Minibinder variants against a bacterial monooxygenase

The target is a bacterial monooxygenase with this sequence: MITALVQFKLPQPITVEKAKEIFLSTAPRYRDIDGLIRKYYLLSENGEVAGGVYLWRSHEDAEKLYTDAWRNLIAEKYSAEPTVQYFASPVIVDNLVGNIITDA

The starting binder has this sequence: SSEIYKQGEKILDKVEKEGEGLNESAKRILIDVLDAAIMAMYLRYEADPNPENLTEEEINKYLDAFEKDAKDALEKAIKEQEAEQ

All structures and binding effects described here are computed predictions, not laboratory measurements.

1. What does the binder mutation Y5L do to the strength of the complex? It is predicted to strengthen it greatly. The tyrosine, in helix 1, only grazes target K18, E21 and I22, whereas leucine settles against E21 and I22. Binder E9 also gains contact with target S25, and binder I29 with target L65 and W70, so the smaller side chain may let the whole binder sit closer. This mutant becomes the incumbent, the design that later mutations build on and are compared with.

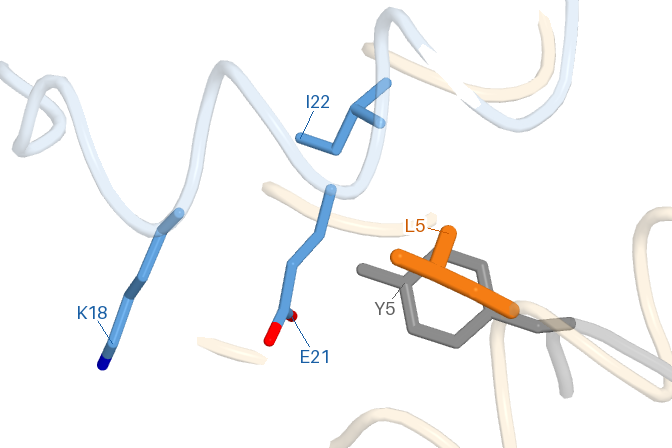
Y5L beside target K18, E21 and I22, with the old side chain in gray, the new one in orange and target residues in blue. In every panel, a dashed line is a polar contact in that particular model; the text counts only contacts that most of the models share.

2. Should A36M with I38V be considered a gain-of-binding variant? No, it is predicted to lose binding. In helix 2, methionine keeps the alanine's contacts with target Y78 and exchanges K77 for F8 and I74. Valine rests on target T26, where isoleucine skims I22, S25 and T26. The methionine may crowd its site, but either mutation could be responsible, and neither is kept.

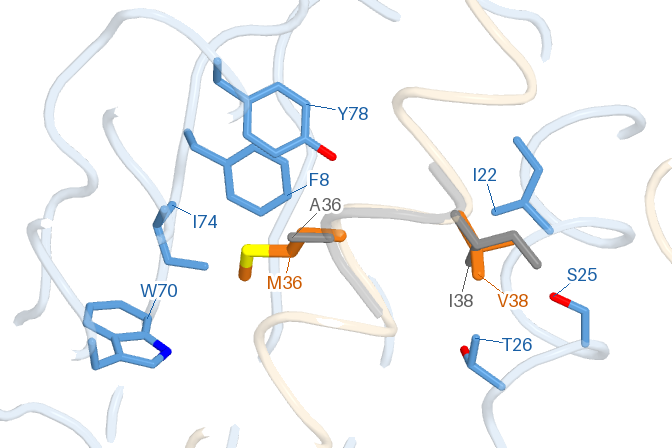
A36M and I38V among target F8, I22, S25, T26, W70, I74 and Y78.

3. Is this binder improved by D13Q? It appears not; predicted binding worsens. The helix 1 aspartate forms a salt bridge with target R29, which the neutral glutamine hardly reaches. Losing that charge pair is the likely cost, and the binder keeps D13.

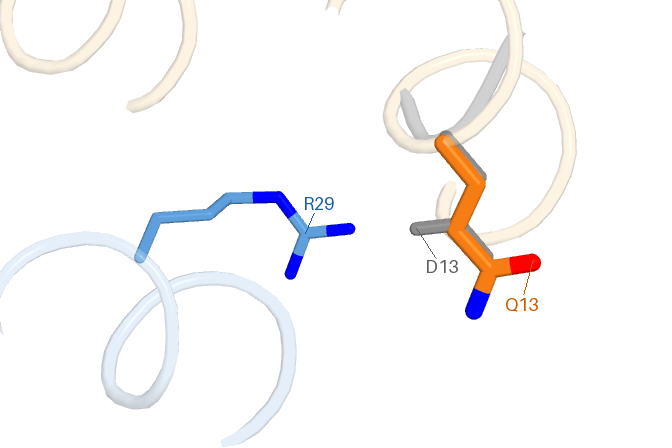
D13Q next to target R29.

4. Does E9D hurt binding? Yes, it is predicted to. The helix 1 glutamate lies against target S25, and the shorter aspartate trades this for a salt bridge and a backbone hydrogen bond with target R29. Binder Y42 also gains a hydrogen bond to target K18. These apparent gains do not explain the decline, and the incumbent stands.

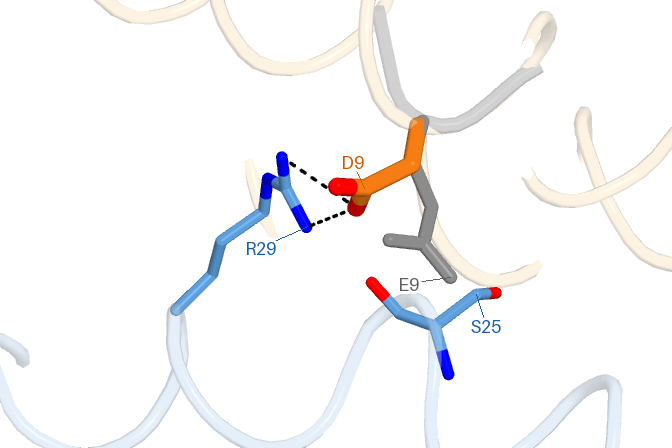
E9D with target S25 and R29.

5. What does R28L do to the strength of the complex? It strengthens it, by the prediction. The helix 2 arginine touches target I33, K64 and L65 and hydrogen-bonds to the backbone of D34 and D61. Leucine gives up those bonds, keeps the packing and adds target W56. Nearby, binder E24 gains a salt bridge with target K64, though it also nears the like-charged target D34. A nonpolar side chain probably suits this largely hydrophobic patch better than a positive charge beside a lysine. R28L joins the incumbent.

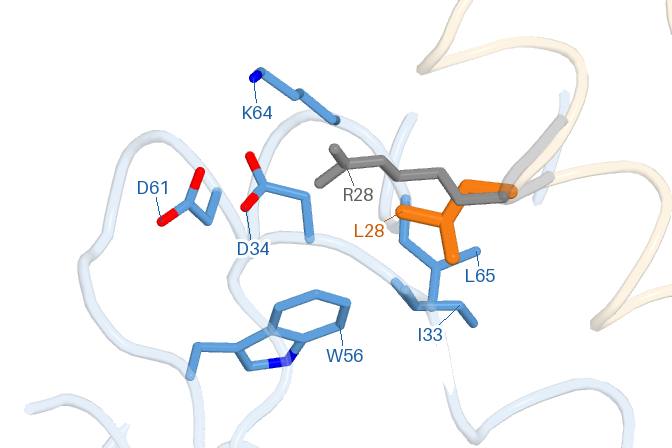
R28L among target I33, D34, W56, D61, K64 and L65.

6. Should E9H be considered a gain-of-binding variant? No, its predicted effect is neutral. Where glutamate simply leans on target S25, histidine lies against S25, T26 and R29 and hydrogen-bonds to S25 and R29. Elsewhere, binder M39 loses contact with target Y78. The richer local network brings no net benefit, so the binder retains E9.

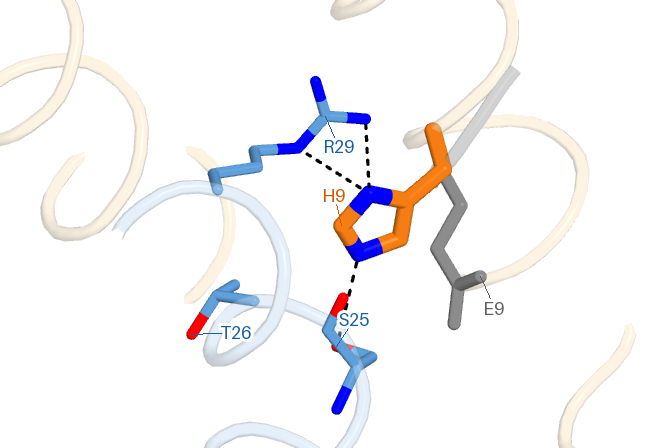
E9H beside target S25, T26 and R29.

7. Is this binder improved by L28F with D35V? It appears not; modelled binding weakens. In helix 2, phenylalanine reaches target Y54 and Y66 but leaves K64, which also loses its salt bridge to binder E24. Valine stays against target T26 and Y30 without the aspartate's hydrogen bond to T26 or salt bridge with K39. The ring's bulk or the lost polar contacts could be at fault, and the pair is dropped.

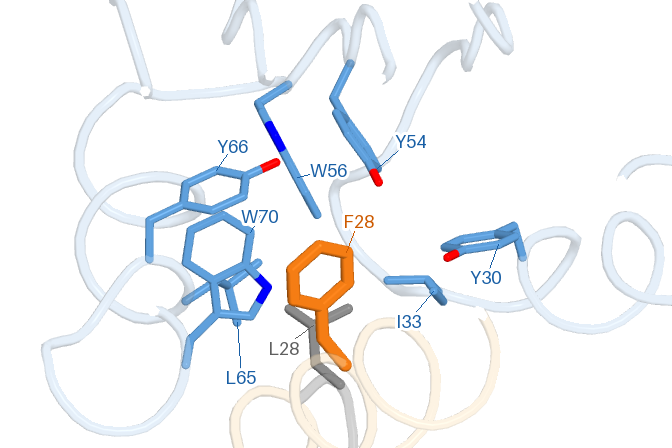
L28F with nearby target residues, including I33, Y54, W56, L65 and Y66.

8. Does D69E hurt binding? No, predicted binding is essentially unchanged. From helix 3, aspartate only just reaches target K77, while the longer glutamate forms a salt bridge with it. Such pairs often add little where water competes for the charges, which may be the case here. The mutation is not kept.

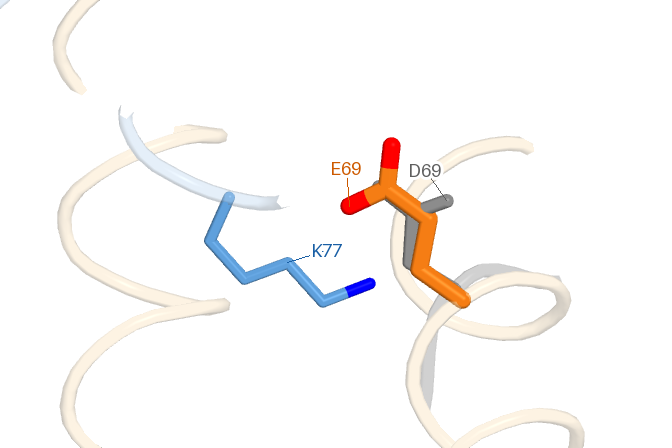
D69E next to target K77.

9. What does Y42K do to the strength of the complex? It is expected to weaken it. The helix 2 tyrosine spreads across target I14, K18 and I22. Lysine keeps only I22 of these and adds a salt bridge with target E21, which apparently cannot replace the ring's broad packing. The tyrosine stays.

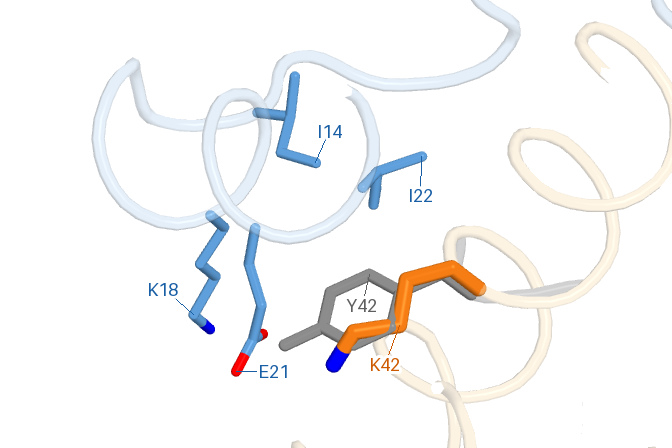
Y42K among target I14, K18, E21 and I22.

10. Should E16G be considered a gain-of-binding variant? No, computed binding stays about level. The helix 1 glutamate lies along target R29 and pairs with its charge, while glycine makes no lasting contact with the target. This salt bridge seems dispensable, perhaps because binder D13 already pairs with the same arginine. The incumbent is unchanged.

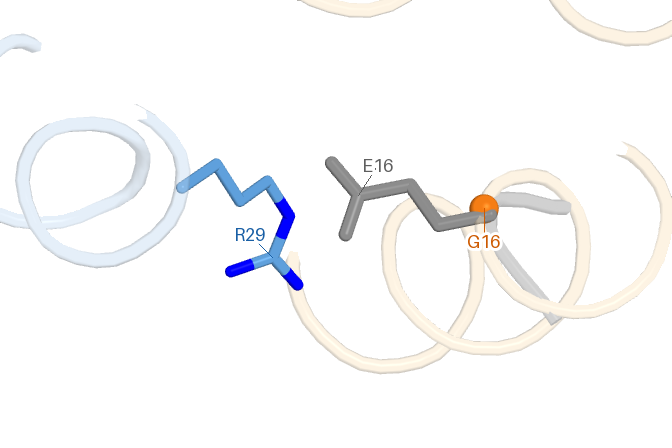
E16G beside target R29.

11. Is this binder improved by I31L with D32S? It appears not; predicted binding hardly moves. In helix 2, leucine covers target R29 and Y30 as isoleucine does. Serine keeps the aspartate's hydrogen bond to target W70 but loses those to Y30 and Y54, along with contact with L65. Binder D69 gains a salt bridge with target K77. The losses may be cheap or may be offset, and neither mutation is carried forward.

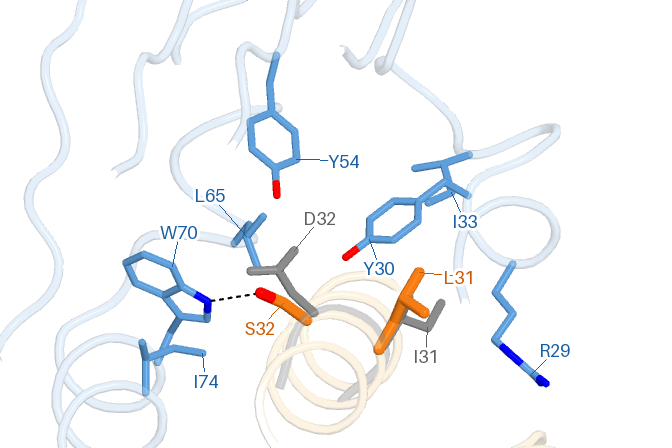
I31L and D32S with target residues including R29, Y30, Y54, L65 and W70.

12. Does D35A with I38F hurt binding? No, the pair is predicted to help. In helix 2, alanine remains against target T26 and Y30 but gives up the hydrogen bond to T26 and the salt bridge with K39. Phenylalanine packs against target I22, S25 and T26, which isoleucine only brushes. The ring may fill a gap, and alanine may avoid the cost of stripping water from a charge, but their shares cannot be separated. Both enter the incumbent.

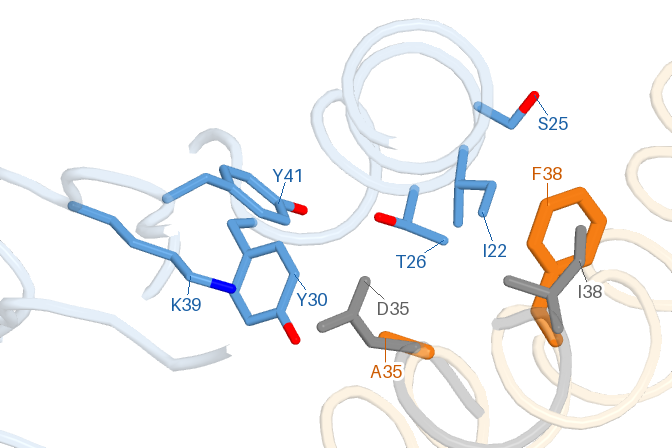
D35A and I38F among target I22, S25, T26, Y30, K39 and Y41.

13. What does A37E do to the strength of the complex? Nothing notable is predicted. Both side chains touch target K77 from helix 2, and glutamate forms no salt bridge with it. Binder A40 gains contact with target Y78, while binder A36 loses target K77 and binder R44 comes near that lysine's like charge. These shifts may cancel, and the alanine stays.

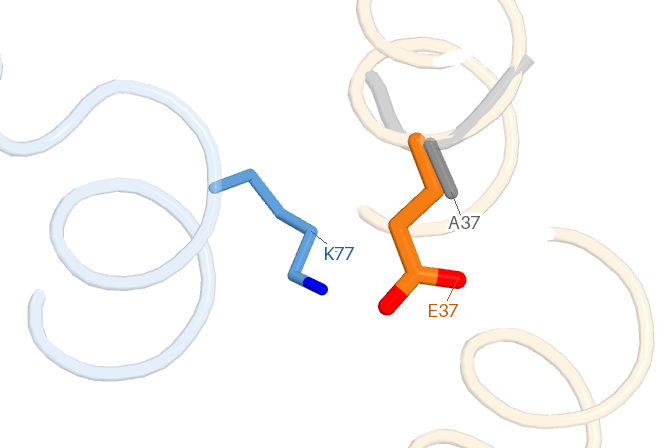
A37E next to target K77.

14. Should L28M be considered a gain-of-binding variant? No, it is neutral for modelled binding. Methionine meets target I33, W56, K64 and L65 just as leucine does, suggesting that either medium-sized nonpolar side chain serves this helix 2 position. The incumbent keeps leucine.

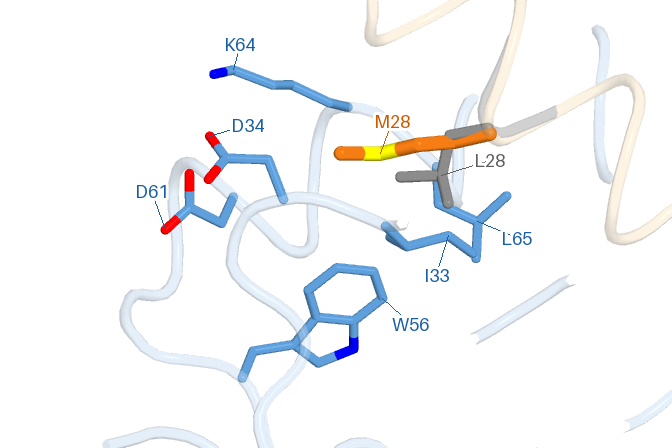
L28M among target I33, D34, W56, D61, K64 and L65.

15. Is this binder improved by E46L? It appears not; expected binding is much the same. Leucine, late in helix 2, loses the salt bridge with target K18 but still touches that residue and adds I14. Meanwhile binder M39 loses contact with target L10 and A50. Gains and losses seem to balance, and the mutant is set aside.

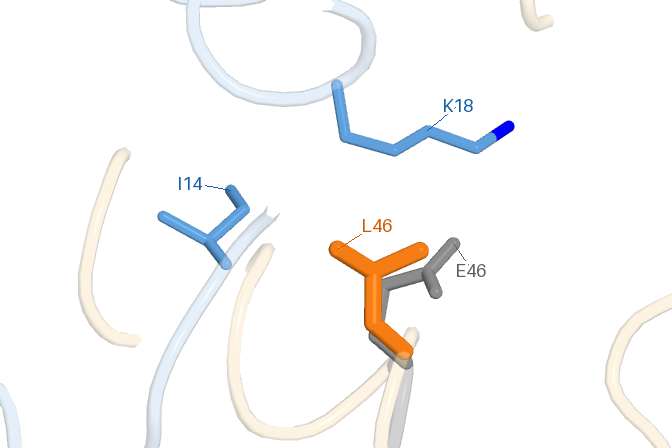
E46L beside target I14 and K18.

16. Does E80N hurt binding? No, computed binding is essentially unchanged. Glutamate and asparagine both rest on target A69 from helix 3, a contact that seems to need no charge. The incumbent stands.

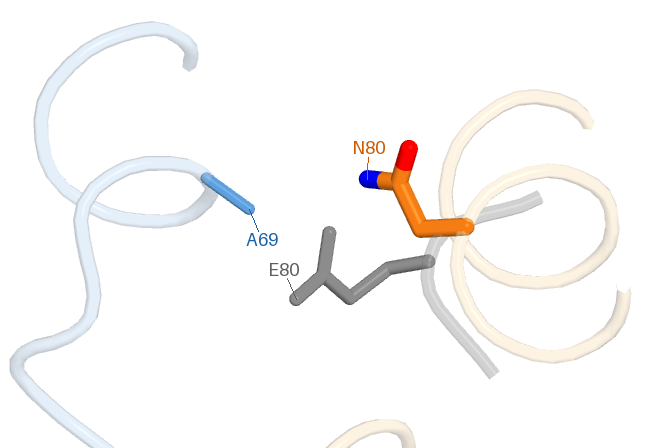
E80N next to target A69.

17. What does L12V with A40E do to the strength of the complex? It is predicted to weaken it severely. Valine in helix 1 still meets target R29, and glutamate in helix 2 presses on target K77, which alanine only skims. These contacts do not explain so large a loss. The glutamate might force bulk and charge into a tight space, or the shorter valine might cover the arginine less well. Neither is tested alone, and both are dropped.

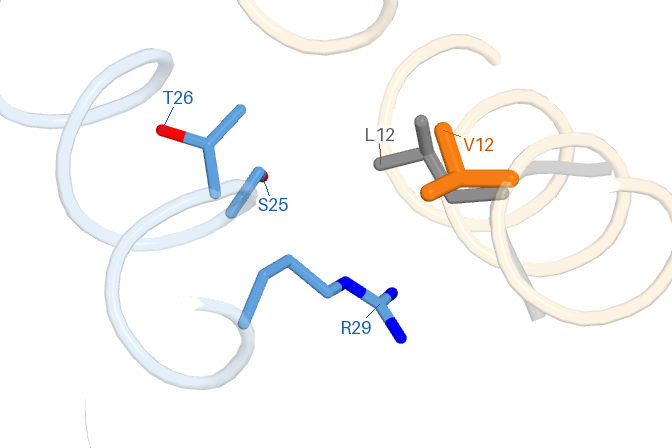
L12V with target S25, T26 and R29.

18. Should S2N be considered a gain-of-binding variant? No, the predicted effect is neutral. In the loop at the binder's N-terminus, serine and asparagine alike make only glancing contact with target E21, so this position probably contributes little. Serine is retained.

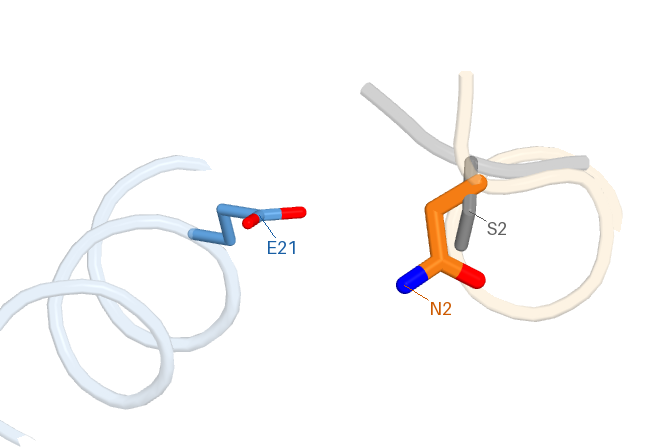
S2N beside target E21.

19. Is this binder improved by D32T? It appears not; predicted binding worsens sharply. The helix 2 aspartate hydrogen-bonds to target Y30, Y54 and W70, whereas threonine merely sits against Y30 and L65. Binder E24 and I29 also lose packing with target K64 and L65, respectively. Serine, tolerated alongside I31L in an earlier incumbent, keeps the bond to target W70, so the damage may come from losing the whole network or from threonine's branched shape. The aspartate stays.

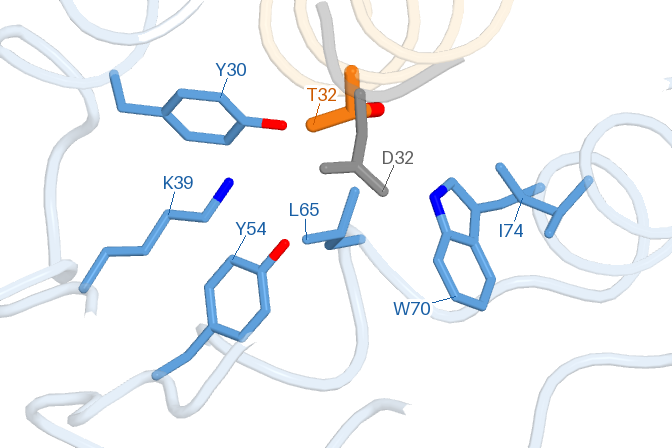
D32T among target Y30, K39, Y54, L65, W70 and I74.

The best design overall is mutant 12, which carries Y5L, R28L, D35A and I38F. It is predicted to bind far better than the start, and its interface is modelled with confidence.

Its sequence is: SSEILKQGEKILDKVEKEGEGLNESAKLILIDVLAAAFMAMYLRYEADPNPENLTEEEINKYLDAFEKDAKDALEKAIKEQEAEQ

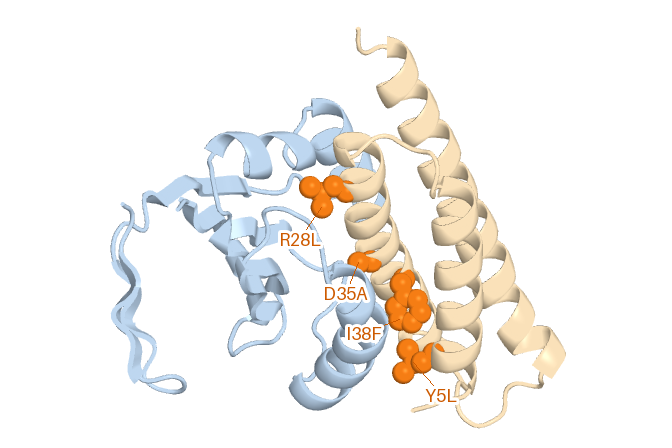
The whole final complex, with the target in pale blue, the binder in pale orange and the side chains changed by Y5L, R28L, D35A and I38F as orange spheres.

What does this target want from a binder? The predictions favor an interface carried mainly by helix 2 and rich in nonpolar packing. They favor leucine or methionine at binder position 28, against target I33, W56 and L65, and tyrosine at binder position 42, over target I22. Binder A35 and F38 are favored as a pair around target T26, as is binder L5 beside target E21. The polar residues most worth keeping appear to be binder D32, which accepts hydrogen bonds from target Y30, Y54 and W70, and binder D13, which pairs with target R29. Binder positions 2, 16, 37, 46, 69 and 80 tolerate the substitutions tried, and position 9 takes glutamate or histidine.

On the binder, the predictions disfavor tyrosine at 5, aspartate at 9, glutamine at 13, arginine at 28, lysine at 42 and, strongly, threonine at 32. They also disfavor A36M with I38V, L28F with D35V and especially L12V with A40E, though only as pairs. An added salt bridge is no reliable route to better predicted binding here, particularly when it replaces packing.